Substitutions in a nanobody modelled against a DNA alkylation repair protein

The target was a DNA alkylation repair protein from Paenibacillaceae, possibly a single domain of it: MNNQPYYCPSCRSNRYKFKQVITYTQPFYKDAVTGEVVERMEPELVHEPEAVIQCQVCGFEGNELRFIKQAEREPRR

The starting design was a nanobody of 115 residues: QVQLQESGGGLVQAGGSLRLSCAASGSVSSLYITTWYRQAPGKQREWVATMFTEVLKVYASSVEGRFTLSRDNAKNTVYLQMNSLKPEDTAVYYCNLYQRGVSYWGQGTQVTVSS

Co-folded model of the target and the binder:
């Protein structure tokens, strides 16, 4: 199950406001005379796509699983 | 466990178009990343394009402007729209799905562009 709700583990907000932080590097060649980018190569992730979720209420950052597990602890009907 | 199935390949004349699909089933994350690679006979696998999110997509220079990634989240399917195809685009196209530190691969779909 991969479409699960989030609660912030710090402030317990579920106000729908989260950011996913993606950091990648992309190698490229740049012409030494014209300054044009002449080729871009495959990007490399710095971290897992799920590694950094940011709560937009309090700024807490953590792995997605922590937000999912917090939501599982919350009372729901 | 995730299974991937590529489809949409075939024989097309130069200048034509094809749309490839990469359909994922199983325990698929809402945050998965999809990458297309291609491999022509006797050559190393070549990076084609990566979709980090529905709006964050990057392409190899050889395909930029001709190929477009899109996603149908309800179907867990990523599409590669290939326009203005050239004979040098002939290859087996593979999709890779990356989530939670694990890569999953499809079996590939053949694209043949005749001159």

The site combined a largely nonpolar patch on the target (Ile22, Tyr24, Pro43, Leu45, Pro49), several glutamates (Glu42, Glu48, Glu50, Glu64) and the N-terminus. Numbering runs sequentially along each chain, without an antibody scheme. Nothing was measured experimentally, and all structures and binding effects are computational predictions.

The first design combined S29L in CDR1 with G101E in CDR3 and ranked worse than the start. Binder Ser29 had only grazed target Asn2 and Glu64, while the Gly101 backbone had hydrogen-bonded to target Glu48. The variant could not be placed reliably. Repulsion from Glu48 was plausible, but the substitutions were not separated.

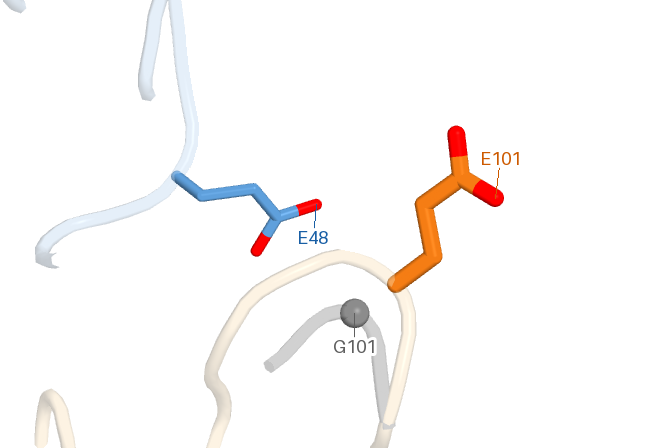
G101E laid onto the earlier pose near target Glu48, with the old side chain gray, the new one orange and target residues blue. The close-ups each come from a single predicted structure, whose polar contacts are dashed; some don't hold up in repeat predictions, and the text doesn't count them.

V58F, in CDR2, was computed to be favorable and was carried forward. Valine had touched only target Pro43, whereas phenylalanine also reached Tyr24 and Gln26, and binder Thr50 joined in against Pro43. Wider coverage of this patch by an aromatic ring apparently outweighed the loss of hydrogen bonds from binder Ser61 and Tyr98.

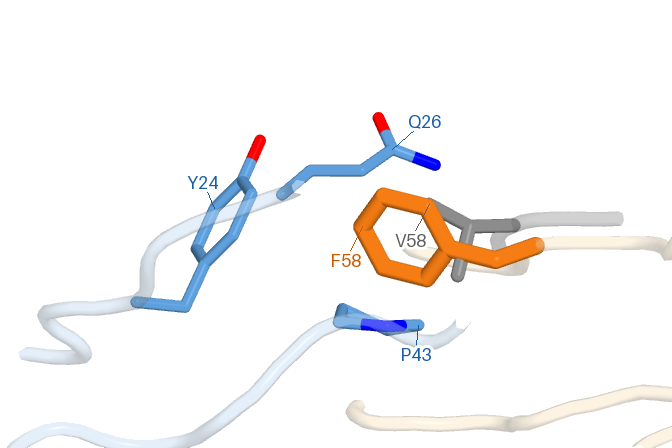
V58F with target Tyr24, Gln26 and Pro43.

S30Y, in CDR1, left the ranking about level with the best design so far. Serine had made marginal contact with target Asn3, Tyr6 and Glu64, and tyrosine was just as loosely associated with Met1, Asn2 and Asn3. The added ring found no firm partner.

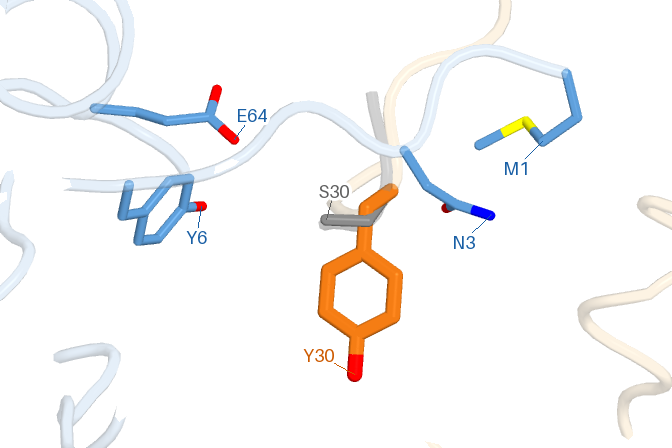
S30Y with target Met1, Asn3, Tyr6 and Glu64.

L31F, also in CDR1, was computed to be roughly neutral. Leucine had rested against target Gln20, Glu50 and Glu64, and phenylalanine added Pro49 and Ile53. Losses elsewhere, including binder Phe52 against target Ile22, may have cancelled the gain.

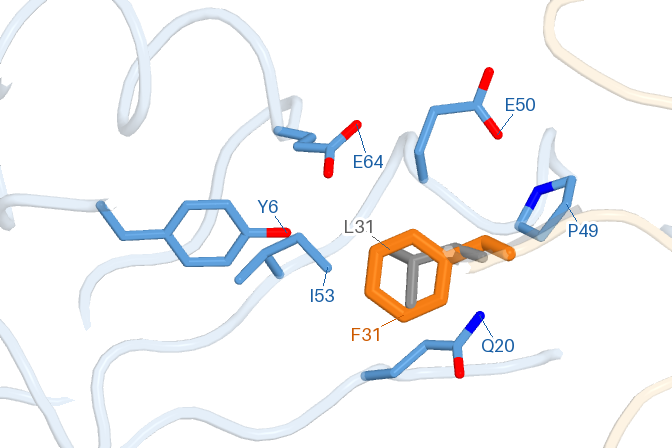
L31F with target Gln20, Pro49, Glu50, Ile53 and Glu64.

G101S made no appreciable difference to the ranking. Glycine now only skirted target Glu48 and Glu50, while serine hydrogen-bonded to Glu48 through both backbone and side chain. Such bonds compete with water, which may explain the lack of benefit.

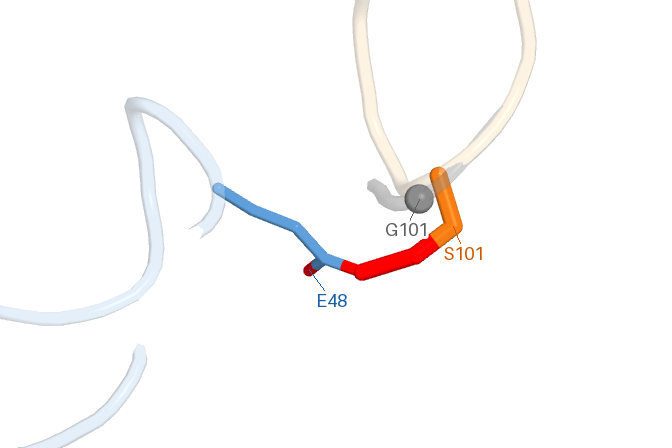
G101S with target Glu48.

Together, L31I and F58N ranked worse. Isoleucine kept target Gln20 and Glu64 and exchanged Glu50 for Ile53. Asparagine retained the ring's neighbors and hydrogen-bonded to target Gln26, and the binder's own Glu64 gained a salt bridge with target Arg40. The added polar contacts may not have compensated for the lost aromatic surface, although neither substitution was isolated.

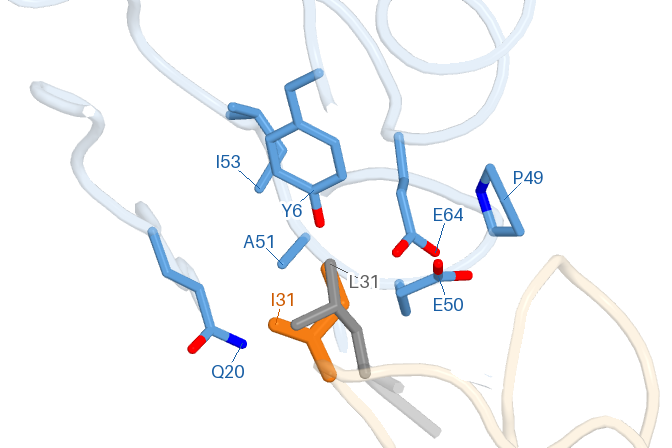
L31I with target Gln20, Glu50, Ile53 and Glu64.

The pairing of L31S with F58V was computed to be unfavorable. Serine kept only faint contacts where leucine had been seated, and valine held target Tyr24 and Pro43 but lost Gln26. Binder Ser30 gained hydrogen bonds to target Met1, while Arg100 lost its hold on target Glu50. Both substitutions removed hydrophobic bulk, and F58V undid the earlier gain.

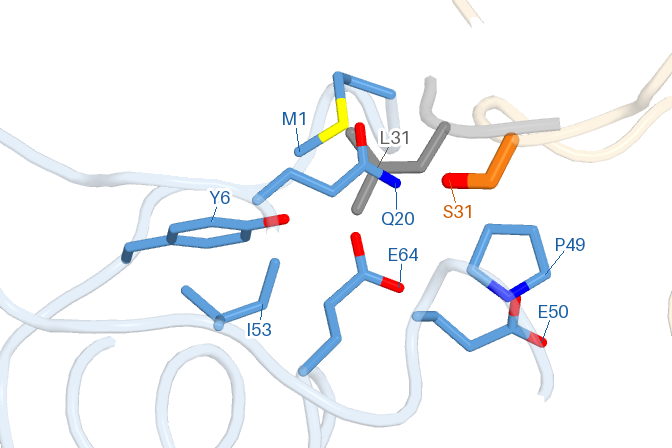
L31S with target Met1, Gln20, Pro49, Glu50 and Glu64.

L56K, in CDR2, ranked worse than the best design so far. Both leucine and lysine merely brushed target Tyr24, so the contacts did not explain the result. A charge may be poorly suited to the edge of this nonpolar patch.

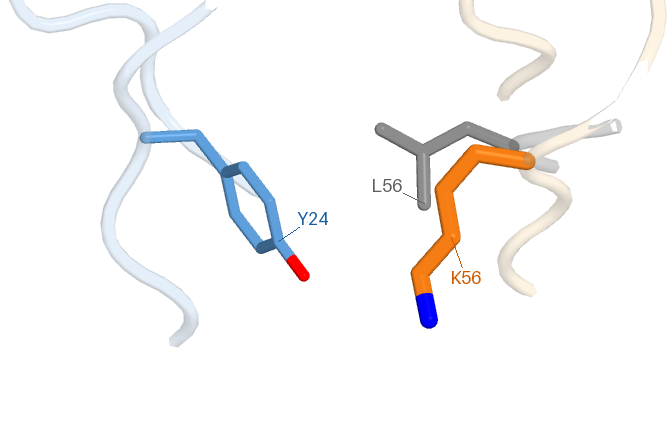
L56K with target Tyr24.

S30F combined with L31I ranked better, and both were carried forward alongside Phe58. Position 30, previously almost free of the target, formed a main-chain hydrogen bond with the backbone of Asn2, as did binder Val28. Ile31 kept leucine's partners and added target Pro49, while binder Leu56 settled against target Ile22 and Tyr24. Binder Tyr98 and Arg100 lost some contacts. The pair may have seated CDR1 better against the N-terminus, but the credit could not be divided.

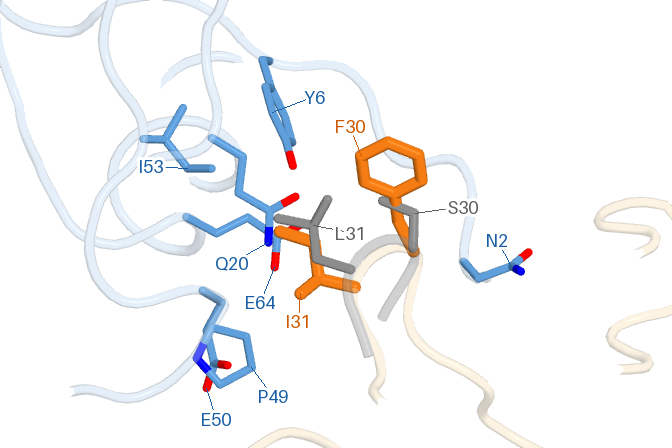
S30F and L31I with target Asn2, Gln20, Pro49, Glu50 and Glu64.

Against this new best design, F30E was computed to be strongly unfavorable. Glutamate lay against target Asn3, and the hydrogen bonds to target Asn2 from binder positions 28, 30 and 76 disappeared. An acid near target Glu64 may have disturbed the loop.

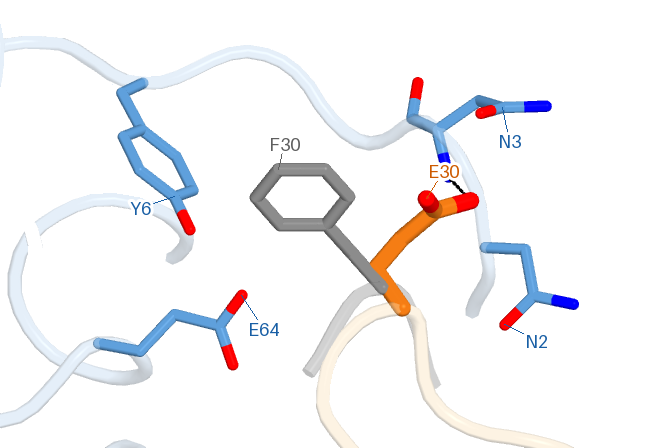
F30E with target Asn2, Asn3 and Glu64.

A design carrying S29D and the CDR2 substitution T53V ranked far worse. Aspartate put a negative charge close to target Glu64, which serine had scarcely contacted, and binder Arg100 lost its salt bridge to that glutamate. Position 53 stayed only lightly in touch with target Gln20 and Ile22. Repulsion was the likelier cause, though T53V could not be excluded.

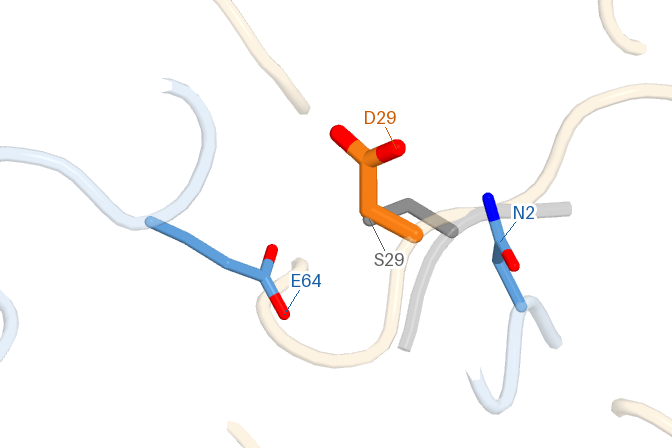
S29D with target Asn2 and Glu64.

F30H also ranked far worse. Histidine lay against target Asn2 and its backbone still hydrogen-bonded to that residue, but the backbone-to-backbone pairing was gone. This modest change hardly explained so large a decline. Phenylalanine's hydrophobicity may have mattered to the loop's shape.

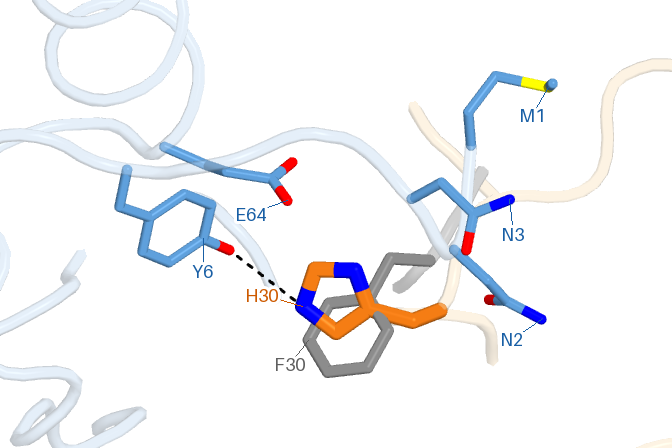
F30H with target Met1, Asn2, Asn3, Tyr6 and Glu64.

S29D with T50I, in CDR2, was computed to be highly unfavorable. Binder Thr50 had rested on target Pro43 and Ser29 had lain near target Glu64, but the variant yielded no dependable binding arrangement. The acid may again have been repelled, or isoleucine may have crowded Pro43.

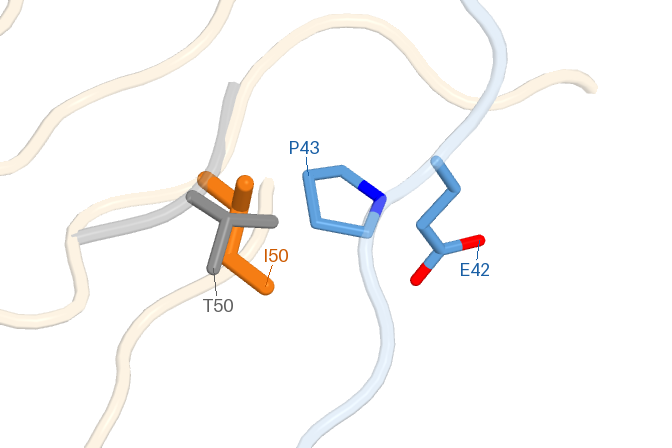
T50I with target Glu42 and Pro43.

With I33M, in CDR1, the design ranked far worse. Isoleucine had contacted target Leu45 and Pro49, whereas methionine kept only Leu45. Binder Val28 and Asn76 also lost their hydrogen bonds to target Asn2, although Tyr98 and Arg100 regained contacts. The rigid, branched isoleucine probably fitted this spot and supported CDR1 better than a flexible chain.

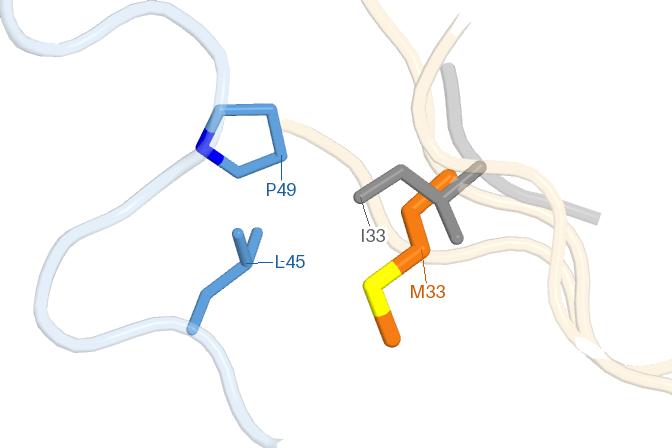
I33M with target Leu45 and Pro49.

Combining F30Y and G101Y was computed to be very unfavorable. Tyr30 lost the backbone pairing with target Asn2 and made only glancing contact with Asn2 and Tyr6. Tyr101 leaned on target Glu48, which glycine had hardly reached. The loss at position 30 resembled that with histidine, but either tyrosine could have contributed.

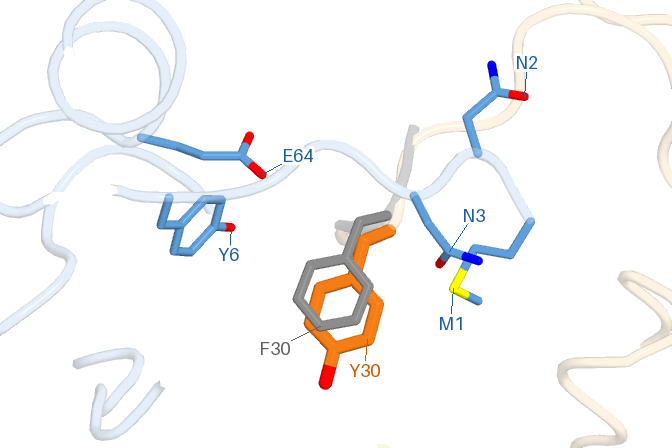
F30Y with target Met1, Asn2, Asn3, Tyr6 and Glu64.

F58D ranked far worse. Phenylalanine had covered target Tyr24, Gln26 and Pro43, and with aspartate the complex could not be modelled with confidence. A short, charged side chain would be costly to bury there, consistent with the preference for phenylalanine over valine.

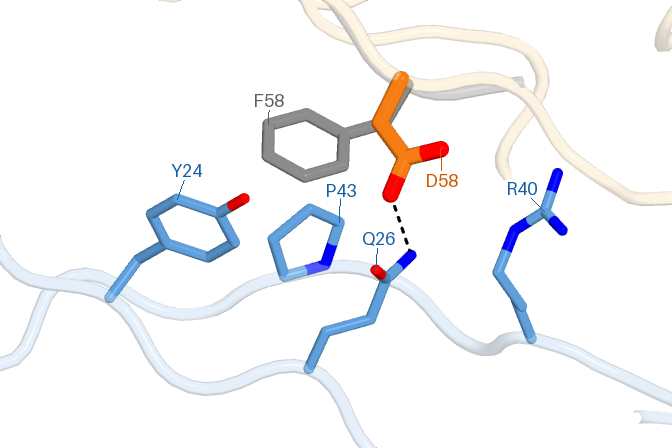
F58D with target Tyr24, Gln26, Arg40 and Pro43.

Y98I, in CDR3, was computed to be unfavorable. Tyrosine had both lain against target Glu48 and hydrogen-bonded to it, while isoleucine made no persistent contact. Its shorter reach and missing hydroxyl probably cost more than binder Arg100 recovered through a backbone hydrogen bond to target Glu50.

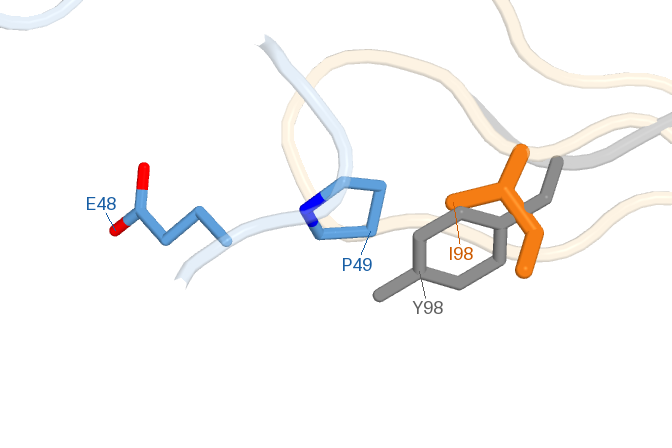
Y98I with target Glu48 and Pro49.

The best design overall carried S30F, L31I and V58F. It ranked far better than the start, and its interface was predicted with moderate confidence.

Its sequence was: QVQLQESGGGLVQAGGSLRLSCAASGSVSFIYITTWYRQAPGKQREWVATMFTEVLKFYASSVEGRFTLSRDNAKNTVYLQMNSLKPEDTAVYYCNLYQRGVSYWGQGTQVTVSS

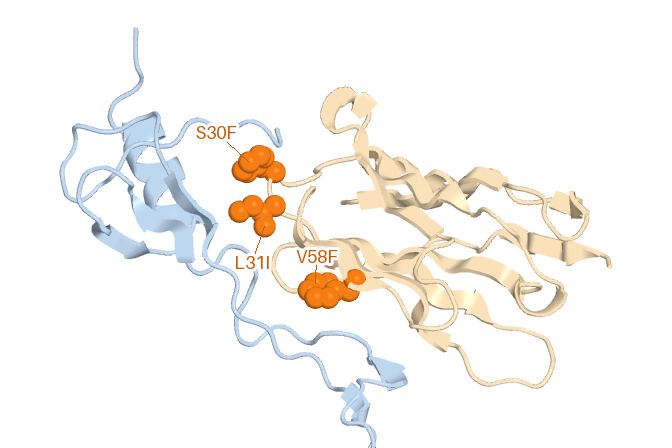
The final complex, with the target pale blue, the binder pale orange and side chains that differ from the start as orange spheres.

The predictions favor a binder that covers the target's nonpolar patch with well-fitted hydrophobic side chains. They favor phenylalanine at binder position 58, against target Tyr24, Gln26 and Pro43, isoleucine at 33, against Leu45 and Pro49, and leucine over lysine at 56. In CDR1 they favor Phe30 together with a sizeable hydrophobic residue such as Ile31, with the loop's backbone paired to target Asn2. Among the acidic residues, they favor binder Tyr98 for its reach and hydrogen bond to target Glu48. Binder Tyr37, Trp47, Phe52 and Arg100, the last forming a salt bridge with target Glu64, also carried the modelled interface but were never varied.

The predictions argue against acidic or polar replacements for Phe30, a smaller or charged residue at 58, and methionine at 33. Acids at 29 and 101, near the target's glutamates, also appear best avoided, although they were tested only alongside other substitutions. Extra contacts or hydrogen bonds did not by themselves ensure better predicted binding.